# A minibinder against UreE, mutation by mutation

The target is the urease accessory protein UreE from Tissierellia, or possibly one domain of it. UreE proteins help deliver nickel to urease.

Target sequence: MNKLIIEKIIGNVFDINEENLTINWLNMPYDHAHKKIQRFEYDGIDLGLKLSEEDRQRGLKHGDIIYRENNVVYAINIEELECLKLSMDEAKSFVNLAYIIGNRHAKLYWSEDGESLITPYEKTLEDMLKTVEGIKMDKVMAKLLPKNNLMAILPQGQVVDHHSHDHDHDHDHNHHHHHHE

The starting design is a helical minibinder of 94 residues: SEKVEQAESLVTQAEEASQAAEAAVAELDPSDPEAVAAIEAMEEHIESLFEQLEEVVQQLDPEDQLEIAQQALGALFLFYLFRKPFRRKLRAKQ

The two are predicted to dock like this:
Amino acid sequence: MNKLIIEKIIGNVFDINEENLTINWLNMPYDHAHKKIQRFEYDGIDLGLKLSEEDRQRGLKHGDIIYRENNVVYAINIEELECLKLSMDEAKSFVNLAYIIGNRHAKLYWSEDGESLITPYEKTLEDMLKTVEGIKMDKVMAKLLPKNNLMAILPQGQVVDHHSHDHDHDHDHNHHHHHHE
Amino acid sequence: SEKVEQAESLVTQAEEASQAAEAAVAELDPSDPEAVAAIEAMEEHIESLFEQLEEVVQQLDPEDQLEIAQQALGALFLFYLFRKPFRRKLRAKQ
Repeated sequence: MNKLIIEKIIGNVFDINEENLTINWLNMPYDHAHKKIQRFEYDGIDLGLKLSEEDRQRGLKHGDIIYRENNVVYAINIEELECLKLSMDEAKSFVNLAYIIGNRHAKLYWSEDGESLITPYEKTLEDMLKTVEGIKMDKVMAKLLPKNNLMAILPQGQVVDHHSHDHDHDHDHNHHHHHHE
Repeated sequence: SEKVEQAESLVTQAEEASQAAEAAVAELDPSDPEAVAAIEAMEEHIESLFEQLEEVVQQLDPEDQLEIAQQALGALFLFYLFRKPFRRKLRAKQ
């Protein structure tokens, strides 16, 4: 079994203009894009990805090439998941949607075709959104692409959860501390 | 306050650009490649304004972030209002 360690993203399949490329897609859940360390398997090849801090902050994008051998590229495929596809024609409906999404710390994205909004499916979210006048909903399988993330410009609420991110180094333990009054 | 004013300016720019794009989409002949390209350029410009807004918002205090996010909802809706029919017209051309 071949094991490879990758530390750099070398391009994106949608940015290169080369003929006769073979693209080997590496499946990744949409919410793994900012992980420092990931492993992928393809046809017996074991690919370990260790992102630089710059690349981790950027996050993996759909089509990012992490490894290349001649005309074969190994690229990130952001997996589809079950989503609610949402549309509305009135500002009141959109504001109510955004409020509900923000309060639940849910995600909101443009659909890939740009015609609608999508959010990961949750039954309780579906039930809540049914109470909002003017929202049309459908269940679809869709990709949540980082470039389409609407919540990137909206705060998703204050998360007082410093403890969930302290996983590695002991010389810097103040990250687990939070203030209780 | 200077960062809040910068963020508010970016929101206003995104709103104005989205309204201009909406008017252009209303008159769009989707078989006209120059008209399509012009609206795609407006779309890219507005996306850049939202990217700049994100950078500024991350520098704000939490209370200011919330205030700007509420203002940004209007701009996002205007962007949605033109993008949806624009993309629909392009797909219908196929």

The target site has a largely hydrophobic helical face (Ala91, Phe94, Val95, Ala98, Tyr99) and a loop running through Met151 to Gln156. Elsewhere in the site, Met88, Trp110 and Leu117 offer nonpolar surface alongside the acidic Asp89, Asp113 and Glu115. The binder meets this site mainly with its third helix, with some help from its second.

All structures here, and all gains or losses in binding, are computed rather than measured. Each candidate is built on and compared with the working design, the best one so far.

## Candidate 1: Arg91Lys

Binder Arg91, on the third helix, forms a salt bridge with target Glu115. Against the working design, Arg91Lys likely ties on binding and is not kept. Lysine retains that bridge and adds one to target Asp113. Either positive side chain seems to suit this acidic loop.

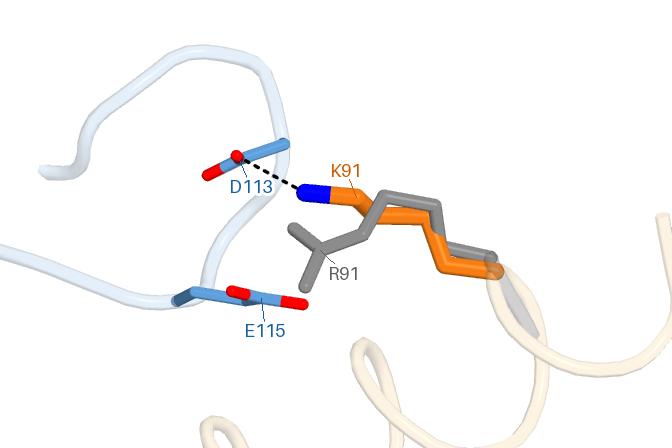
Arg91Lys near target Asp113 and Glu115, with the old side chain gray, the new one orange and target residues blue. Only one of the repeated predictions is pictured each time, with dashes for its possible hydrogen bonds; the description keeps to bonds found in a majority of the models.

## Candidate 2: Ala69Trp

Ala69, on the binder's third helix, rests against target Pro155. With Ala69Trp in place, the binder is predicted to hold the target about as before, so alanine stays. Tryptophan reaches target Leu154 as well as Pro155, and the binder shifts. The loop apparently accommodates bulk without rewarding it.

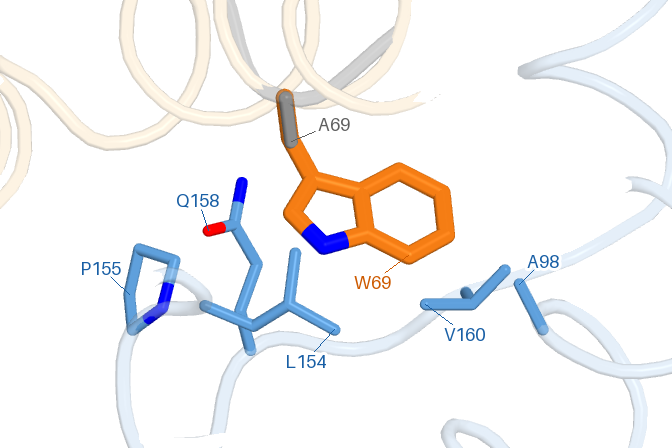
Ala69Trp with target Ala98, Leu154, Pro155, Gln158 and Val160.

## Candidate 3: Glu54Phe

Glu54, on the binder's second helix, touches target Ala152. The expected effect of Glu54Phe on affinity is detrimental, and it is dropped. The variant cannot be placed reliably on the target, so its contacts offer no explanation. A rigid ring may fit this spot poorly.

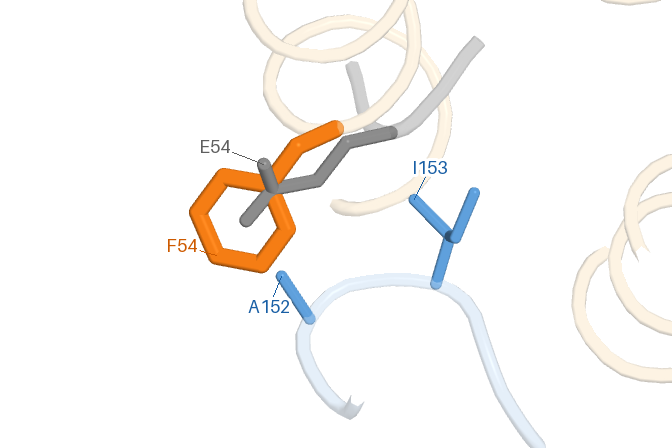
Glu54Phe beside target Ala152 and Ile153.

## Candidate 4: Phe50Val

Phe50, also on the binder's second helix, lies against target Ile153. The computed result for Phe50Val is essentially unaltered binding, and phenylalanine stays. Valine still reaches Ile153, while binder Arg88 settles closer to target Glu115. A smaller hydrophobic group seems sufficient here.

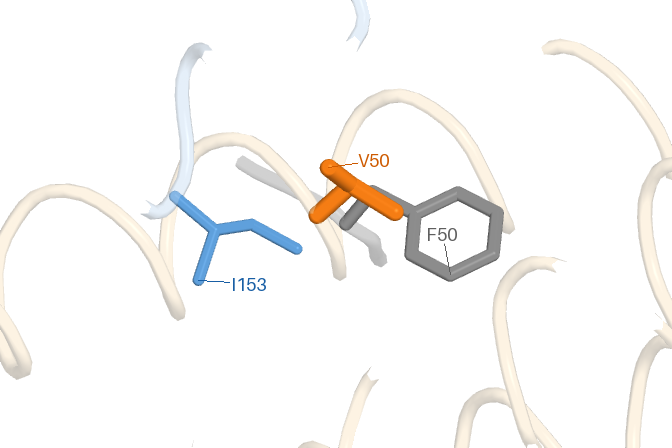
Phe50Val next to target Ile153.

## Candidate 5: Arg91Glu

This mutation reverses the charge of binder Arg91, a salt-bridge partner of target Glu115. Predicted affinity after Arg91Glu falls below that of the working design, which is retained. No dependable arrangement of the complex emerges. Since lysine is tolerated, the likely problem is repulsion between glutamate and the target's acidic loop.

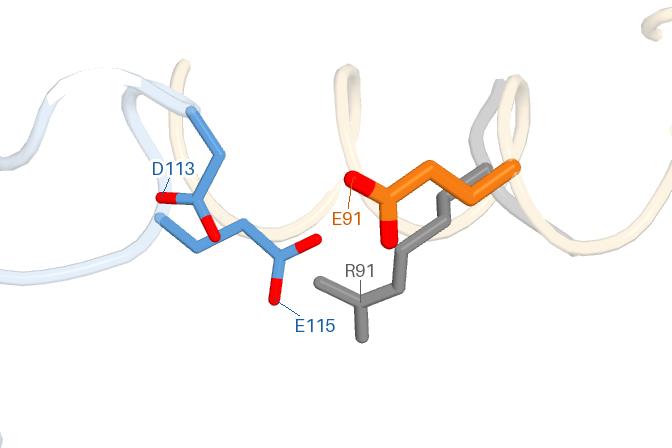
Arg91Glu with target Asp113 and Glu115.

## Candidate 6: Lys84Arg

Lys84, on the binder's third helix, pairs with target Asp89 and leans on target Glu115. The predicted change with Lys84Arg is a large increase in binding, and this becomes the working design.

Arginine keeps both interactions and adds a hydrogen bond to the backbone of Glu115. The binder repositions, bringing its Leu73 against target Val95 and its Arg88 against Glu115. Arginine's flat guanidinium group donates hydrogen bonds in several directions, which probably lets it tie neighboring target loops together better than lysine does.

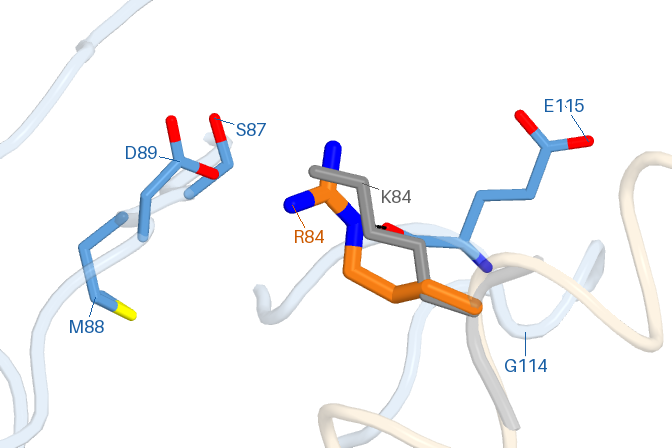
Lys84Arg among target Ser87, Met88, Asp89, Gly114 and Glu115.

## Candidate 7: Glu54Ile and Arg87Asn

Binder Glu54 now touches target Ile153, and Arg87, on the binder's third helix, lies over target Gly114. Against the working design, this pair likely loses heavily on binding, and both are discarded. The complex is too uncertain to interpret. Either a hydrophobic residue at 54 or the loss of positive charge near the acidic loop could be responsible.

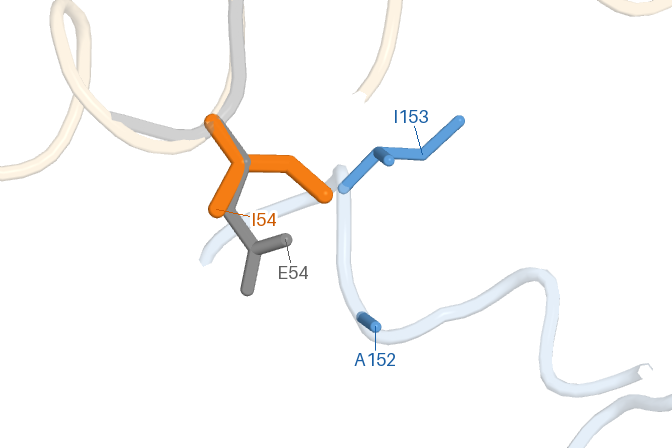
Glu54Ile near target Ala152 and Ile153.

## Candidate 8: Glu54Phe alongside Arg84

Phenylalanine again replaces binder Glu54, which contacts target Ile153, this time with Arg84 present. With Glu54Phe, the binder is predicted to hold the target much more loosely, so glutamate stays.

The ring finds no lasting partner, and the binder moves. Its Arg84 loses the backbone bond to target Glu115 and approaches the like-charged target Lys136. Binder Gln70 and Leu73 also let go of target Tyr99 and Val95, respectively. The substitution seems to disturb the seating of the whole binder.

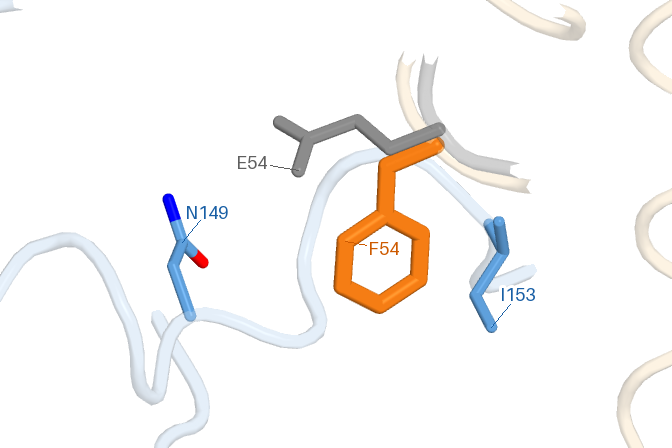
Glu54Phe with target Asn149 and Ile153.

## Candidate 9: Arg88Tyr

Arg88, on the binder's third helix, lies along target Glu115 and forms a salt bridge with it. The expected effect of Arg88Tyr on affinity is detrimental, and it is set aside. Tyrosine only grazes Glu115, the binder shifts, and its Gln70 loses the hydrogen bond to target Tyr99. A neutral ring is probably a poor substitute for a flexible positive chain here.

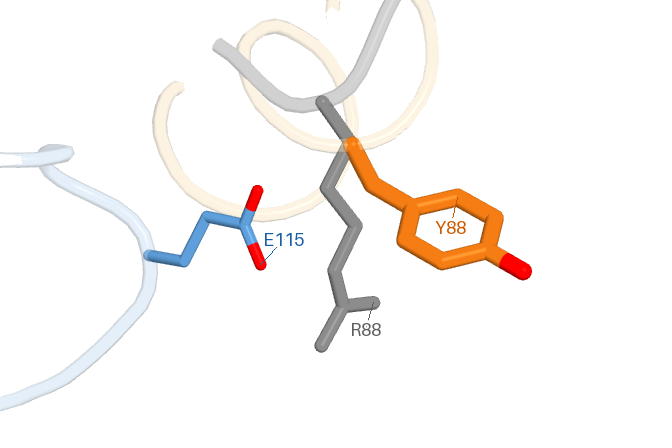
Arg88Tyr beside target Glu115.

## Candidate 10: Glu63Ser

Glu63, early in the binder's third helix, has no consistent target contact. Binding computed for Glu63Ser is about the same, and the mutation is not kept. Serine has no partner either, and although the binder moves, this position seems to contribute little.

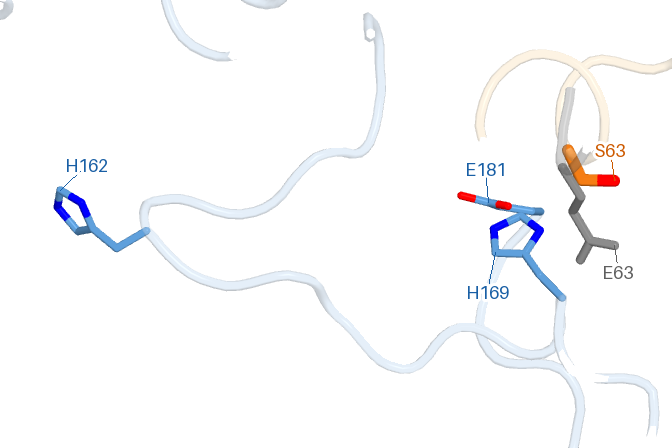
Glu63Ser with target His162, His169 and Glu181.

## Candidate 11: Arg88Asn

Here a short amide replaces binder Arg88, which is paired with target Glu115. Predicted affinity after Arg88Asn stands below that of the working design, so arginine remains. Asparagine hardly reaches Glu115. Binder Arg87 moves against that glutamate, but Arg84 loses its backbone bond there, and binder Leu73 leaves target Val95. Polarity alone seems insufficient without length and positive charge.

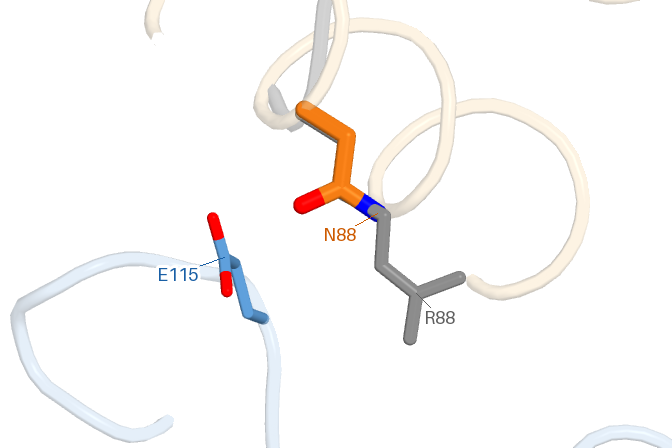
Arg88Asn beside target Glu115.

## Candidate 12: Leu76Ala

Leu76, midway along the binder's third helix, presses against target Phe94. The predicted change with Leu76Ala is a decrease in binding, and leucine is retained. In the shifted complex, alanine touches target Phe94 and Ile153, and binder Arg84 hydrogen-bonds to target Ser87. Touching more neighbors need not mean burying more surface: a methyl group probably underfills this hydrophobic space.

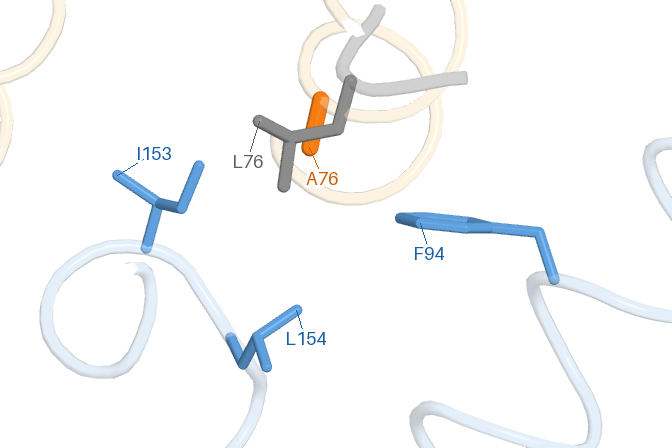
Leu76Ala with target Phe94, Ile153 and Leu154.

## Candidate 13: Glu67Val

Glu67, on the binder's third helix, has no lasting partner on the target. Against the working design, Glu67Val likely ties and is not carried forward. Valine makes no stable contact either. Binder Gln70 loses its bond to target Tyr99, binder Leu73 leaves target Val95, and binder Arg88 lies less closely on target Glu115. Those details may therefore matter little on their own.

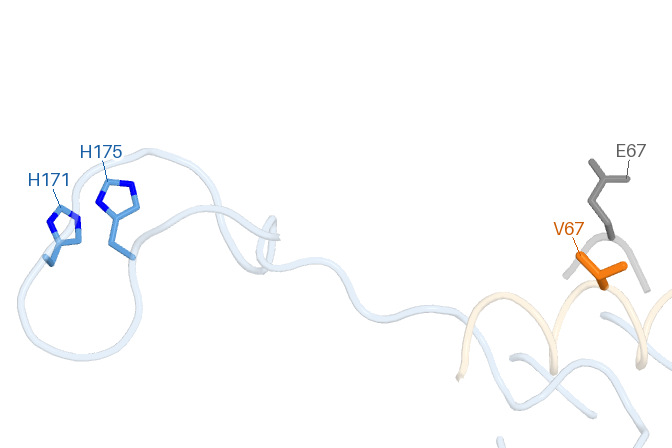
Glu67Val with target His171 and His175.

## Candidate 14: Ala69Phe

Another aromatic replaces binder Ala69, the neighbor of target Pro155. With Ala69Phe, the binder is expected to bind much as before, and alanine stays. The ring meets target Tyr99, Ile153 and Leu154, while the binder shifts and its Leu73 loses target Val95. As with tryptophan, the cost of making room may offset the new contacts.

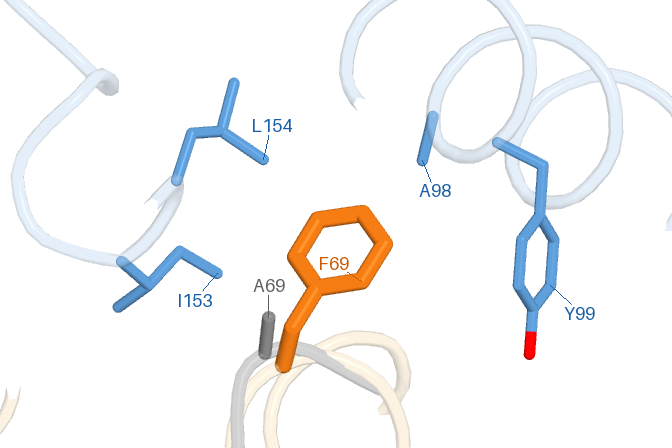
Ala69Phe among target Ala98, Tyr99, Ile153 and Leu154.

## Candidate 15: Arg83Met

Arg83, on the binder's third helix, lies against target Trp110. The expected effect of Arg83Met on affinity is strongly detrimental, and it is dropped. No trustworthy placement is found, so any explanation is tentative. Methionine is long but uncharged, and would give up both a possible cation–π interaction with tryptophan and attraction to the nearby acidic loop.

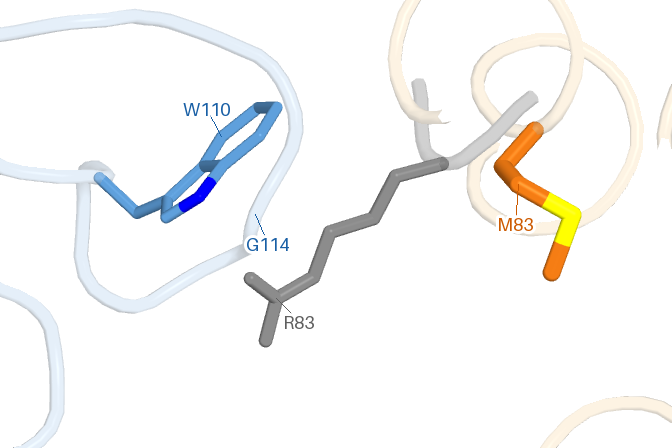
Arg83Met near target Trp110 and Gly114.

## Candidate 16: Glu22Leu

Glu22 sits on the binder's first helix, with no persistent target contact. Tighter binding is computed for Glu22Leu, which joins Arg84 in the working design. The binder shifts, but leucine also stays clear of the target, so direct contacts do not explain the gain. An effect on the binder's own helix bundle or overall charge is possible.

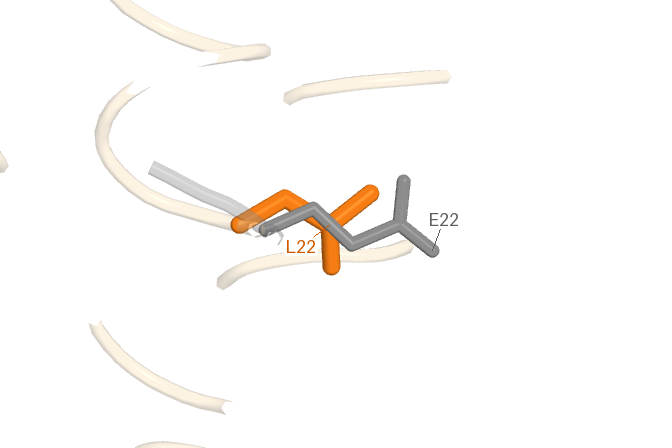
Glu22Leu, with no target residue near enough to be drawn.

## Candidate 17: Leu66Gln and Arg88Lys

On the binder's third helix, Leu66 touches target Pro155, while Arg88 pairs with target Glu115. Predicted affinity after both mutations stands above that of the working design, and both are carried forward.

Gln66 keeps Pro155, reaches target Gln156 and hydrogen-bonds to its backbone. Lys88 lies along Glu115 without a salt bridge. As the binder moves, its Leu76 gains target Met151, its Phe50 leaves target Ile153, and its Arg84 gives up a bond to the backbone of target Met88. An amide plausibly suits the exposed loop backbone, and lysine preserves length and charge, but neither mutation can be credited separately.

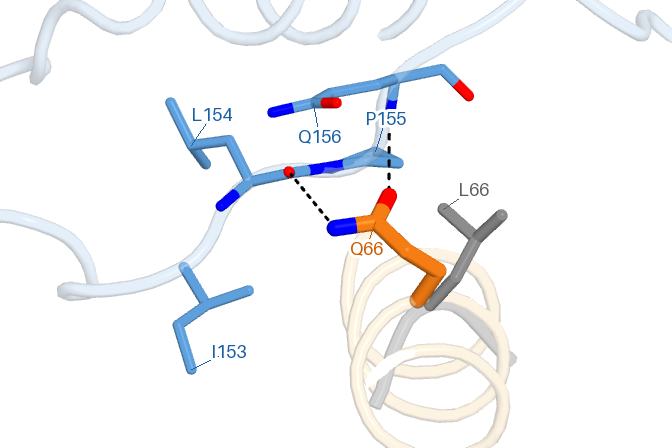
Leu66Gln with target Ile153, Leu154, Pro155 and Gln156.

## Candidate 18: Leu73Val and Phe79Ile

On the binder's third helix, Leu73 nestles among target Val95, Ala98, Tyr99 and Pro155, and Phe79 rests on target Trp110. The predicted change for this pair is a large decrease in binding, and neither is kept.

Val73 touches target Phe94, Val95 and Ala98 but no longer Tyr99 or Pro155. Ile79 still meets Trp110. The binder shifts, and its Gln66 detaches from target Pro155 and Gln156. Smaller, β-branched side chains may fill these sites poorly and are less favorable in a helix, though their separate effects are unknown.

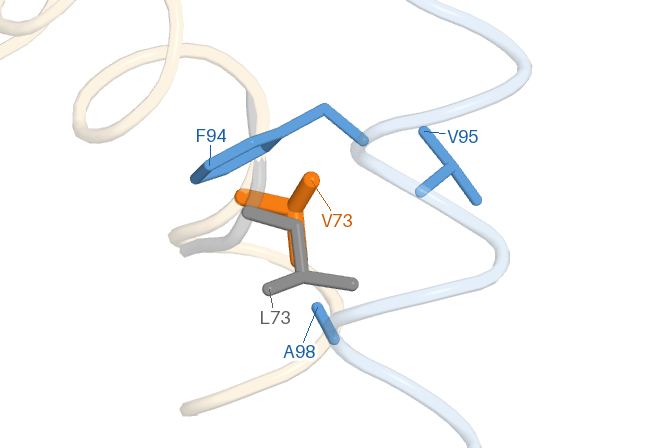
Leu73Val against target Phe94, Val95 and Ala98.

## The final design

The best design overall is candidate 17, carrying Glu22Leu, Leu66Gln, Lys84Arg and Arg88Lys. It is predicted to bind far better than the start, with a confidently modelled interface.

Final sequence: SEKVEQAESLVTQAEEASQAALAAVAELDPSDPEAVAAIEAMEEHIESLFEQLEEVVQQLDPEDQQEIAQQALGALFLFYLFRRPFRKKLRAKQ

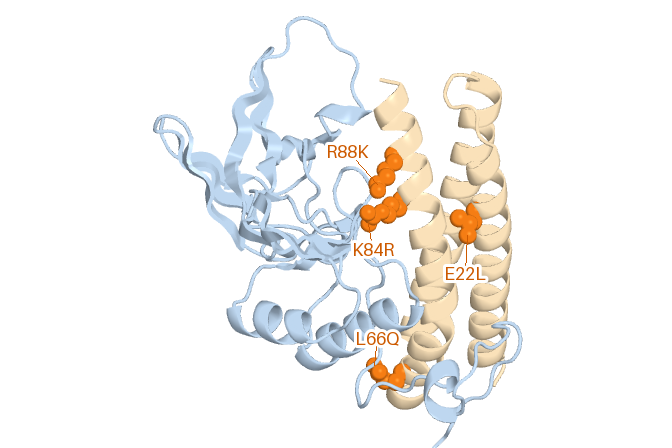
The final complex, with the target pale blue, the binder pale orange and side chains that differ from the start as orange spheres.

## What this target wants from a binder

The predictions favor substantial hydrophobic side chains along the middle of the third helix. Binder Leu73, Leu76 and Phe77 cover the target's helical face, and Phe79 and Tyr80 meet target Trp110. Tyr80 also hydrogen-bonds to the backbone of target Met88, although neither it nor Phe77 is varied here. Shrinking Leu76, or Leu73 and Phe79 together, is disfavored.

Toward the target's Trp110 and acidic loop, the predictions favor long, positive side chains. Arginine is preferred to methionine at binder position 83 and to lysine at 84, though Arg84's only clear contact in the final model is with target Glu115. Arginine or lysine serves at 91, and lysine at 88 is accommodated alongside Gln66. Neutral replacements at 88 and an acid at 91 are best avoided.

Along the target's loop from Met151 to Gln156, the favored design has a backbone-bonding glutamine at binder position 66 and keeps Glu54, where phenylalanine is disfavored. Extra bulk brings no predicted benefit at 69 and seems unnecessary at 50. Away from the interface, the predictions favor leucine at 22, for reasons the contacts leave open.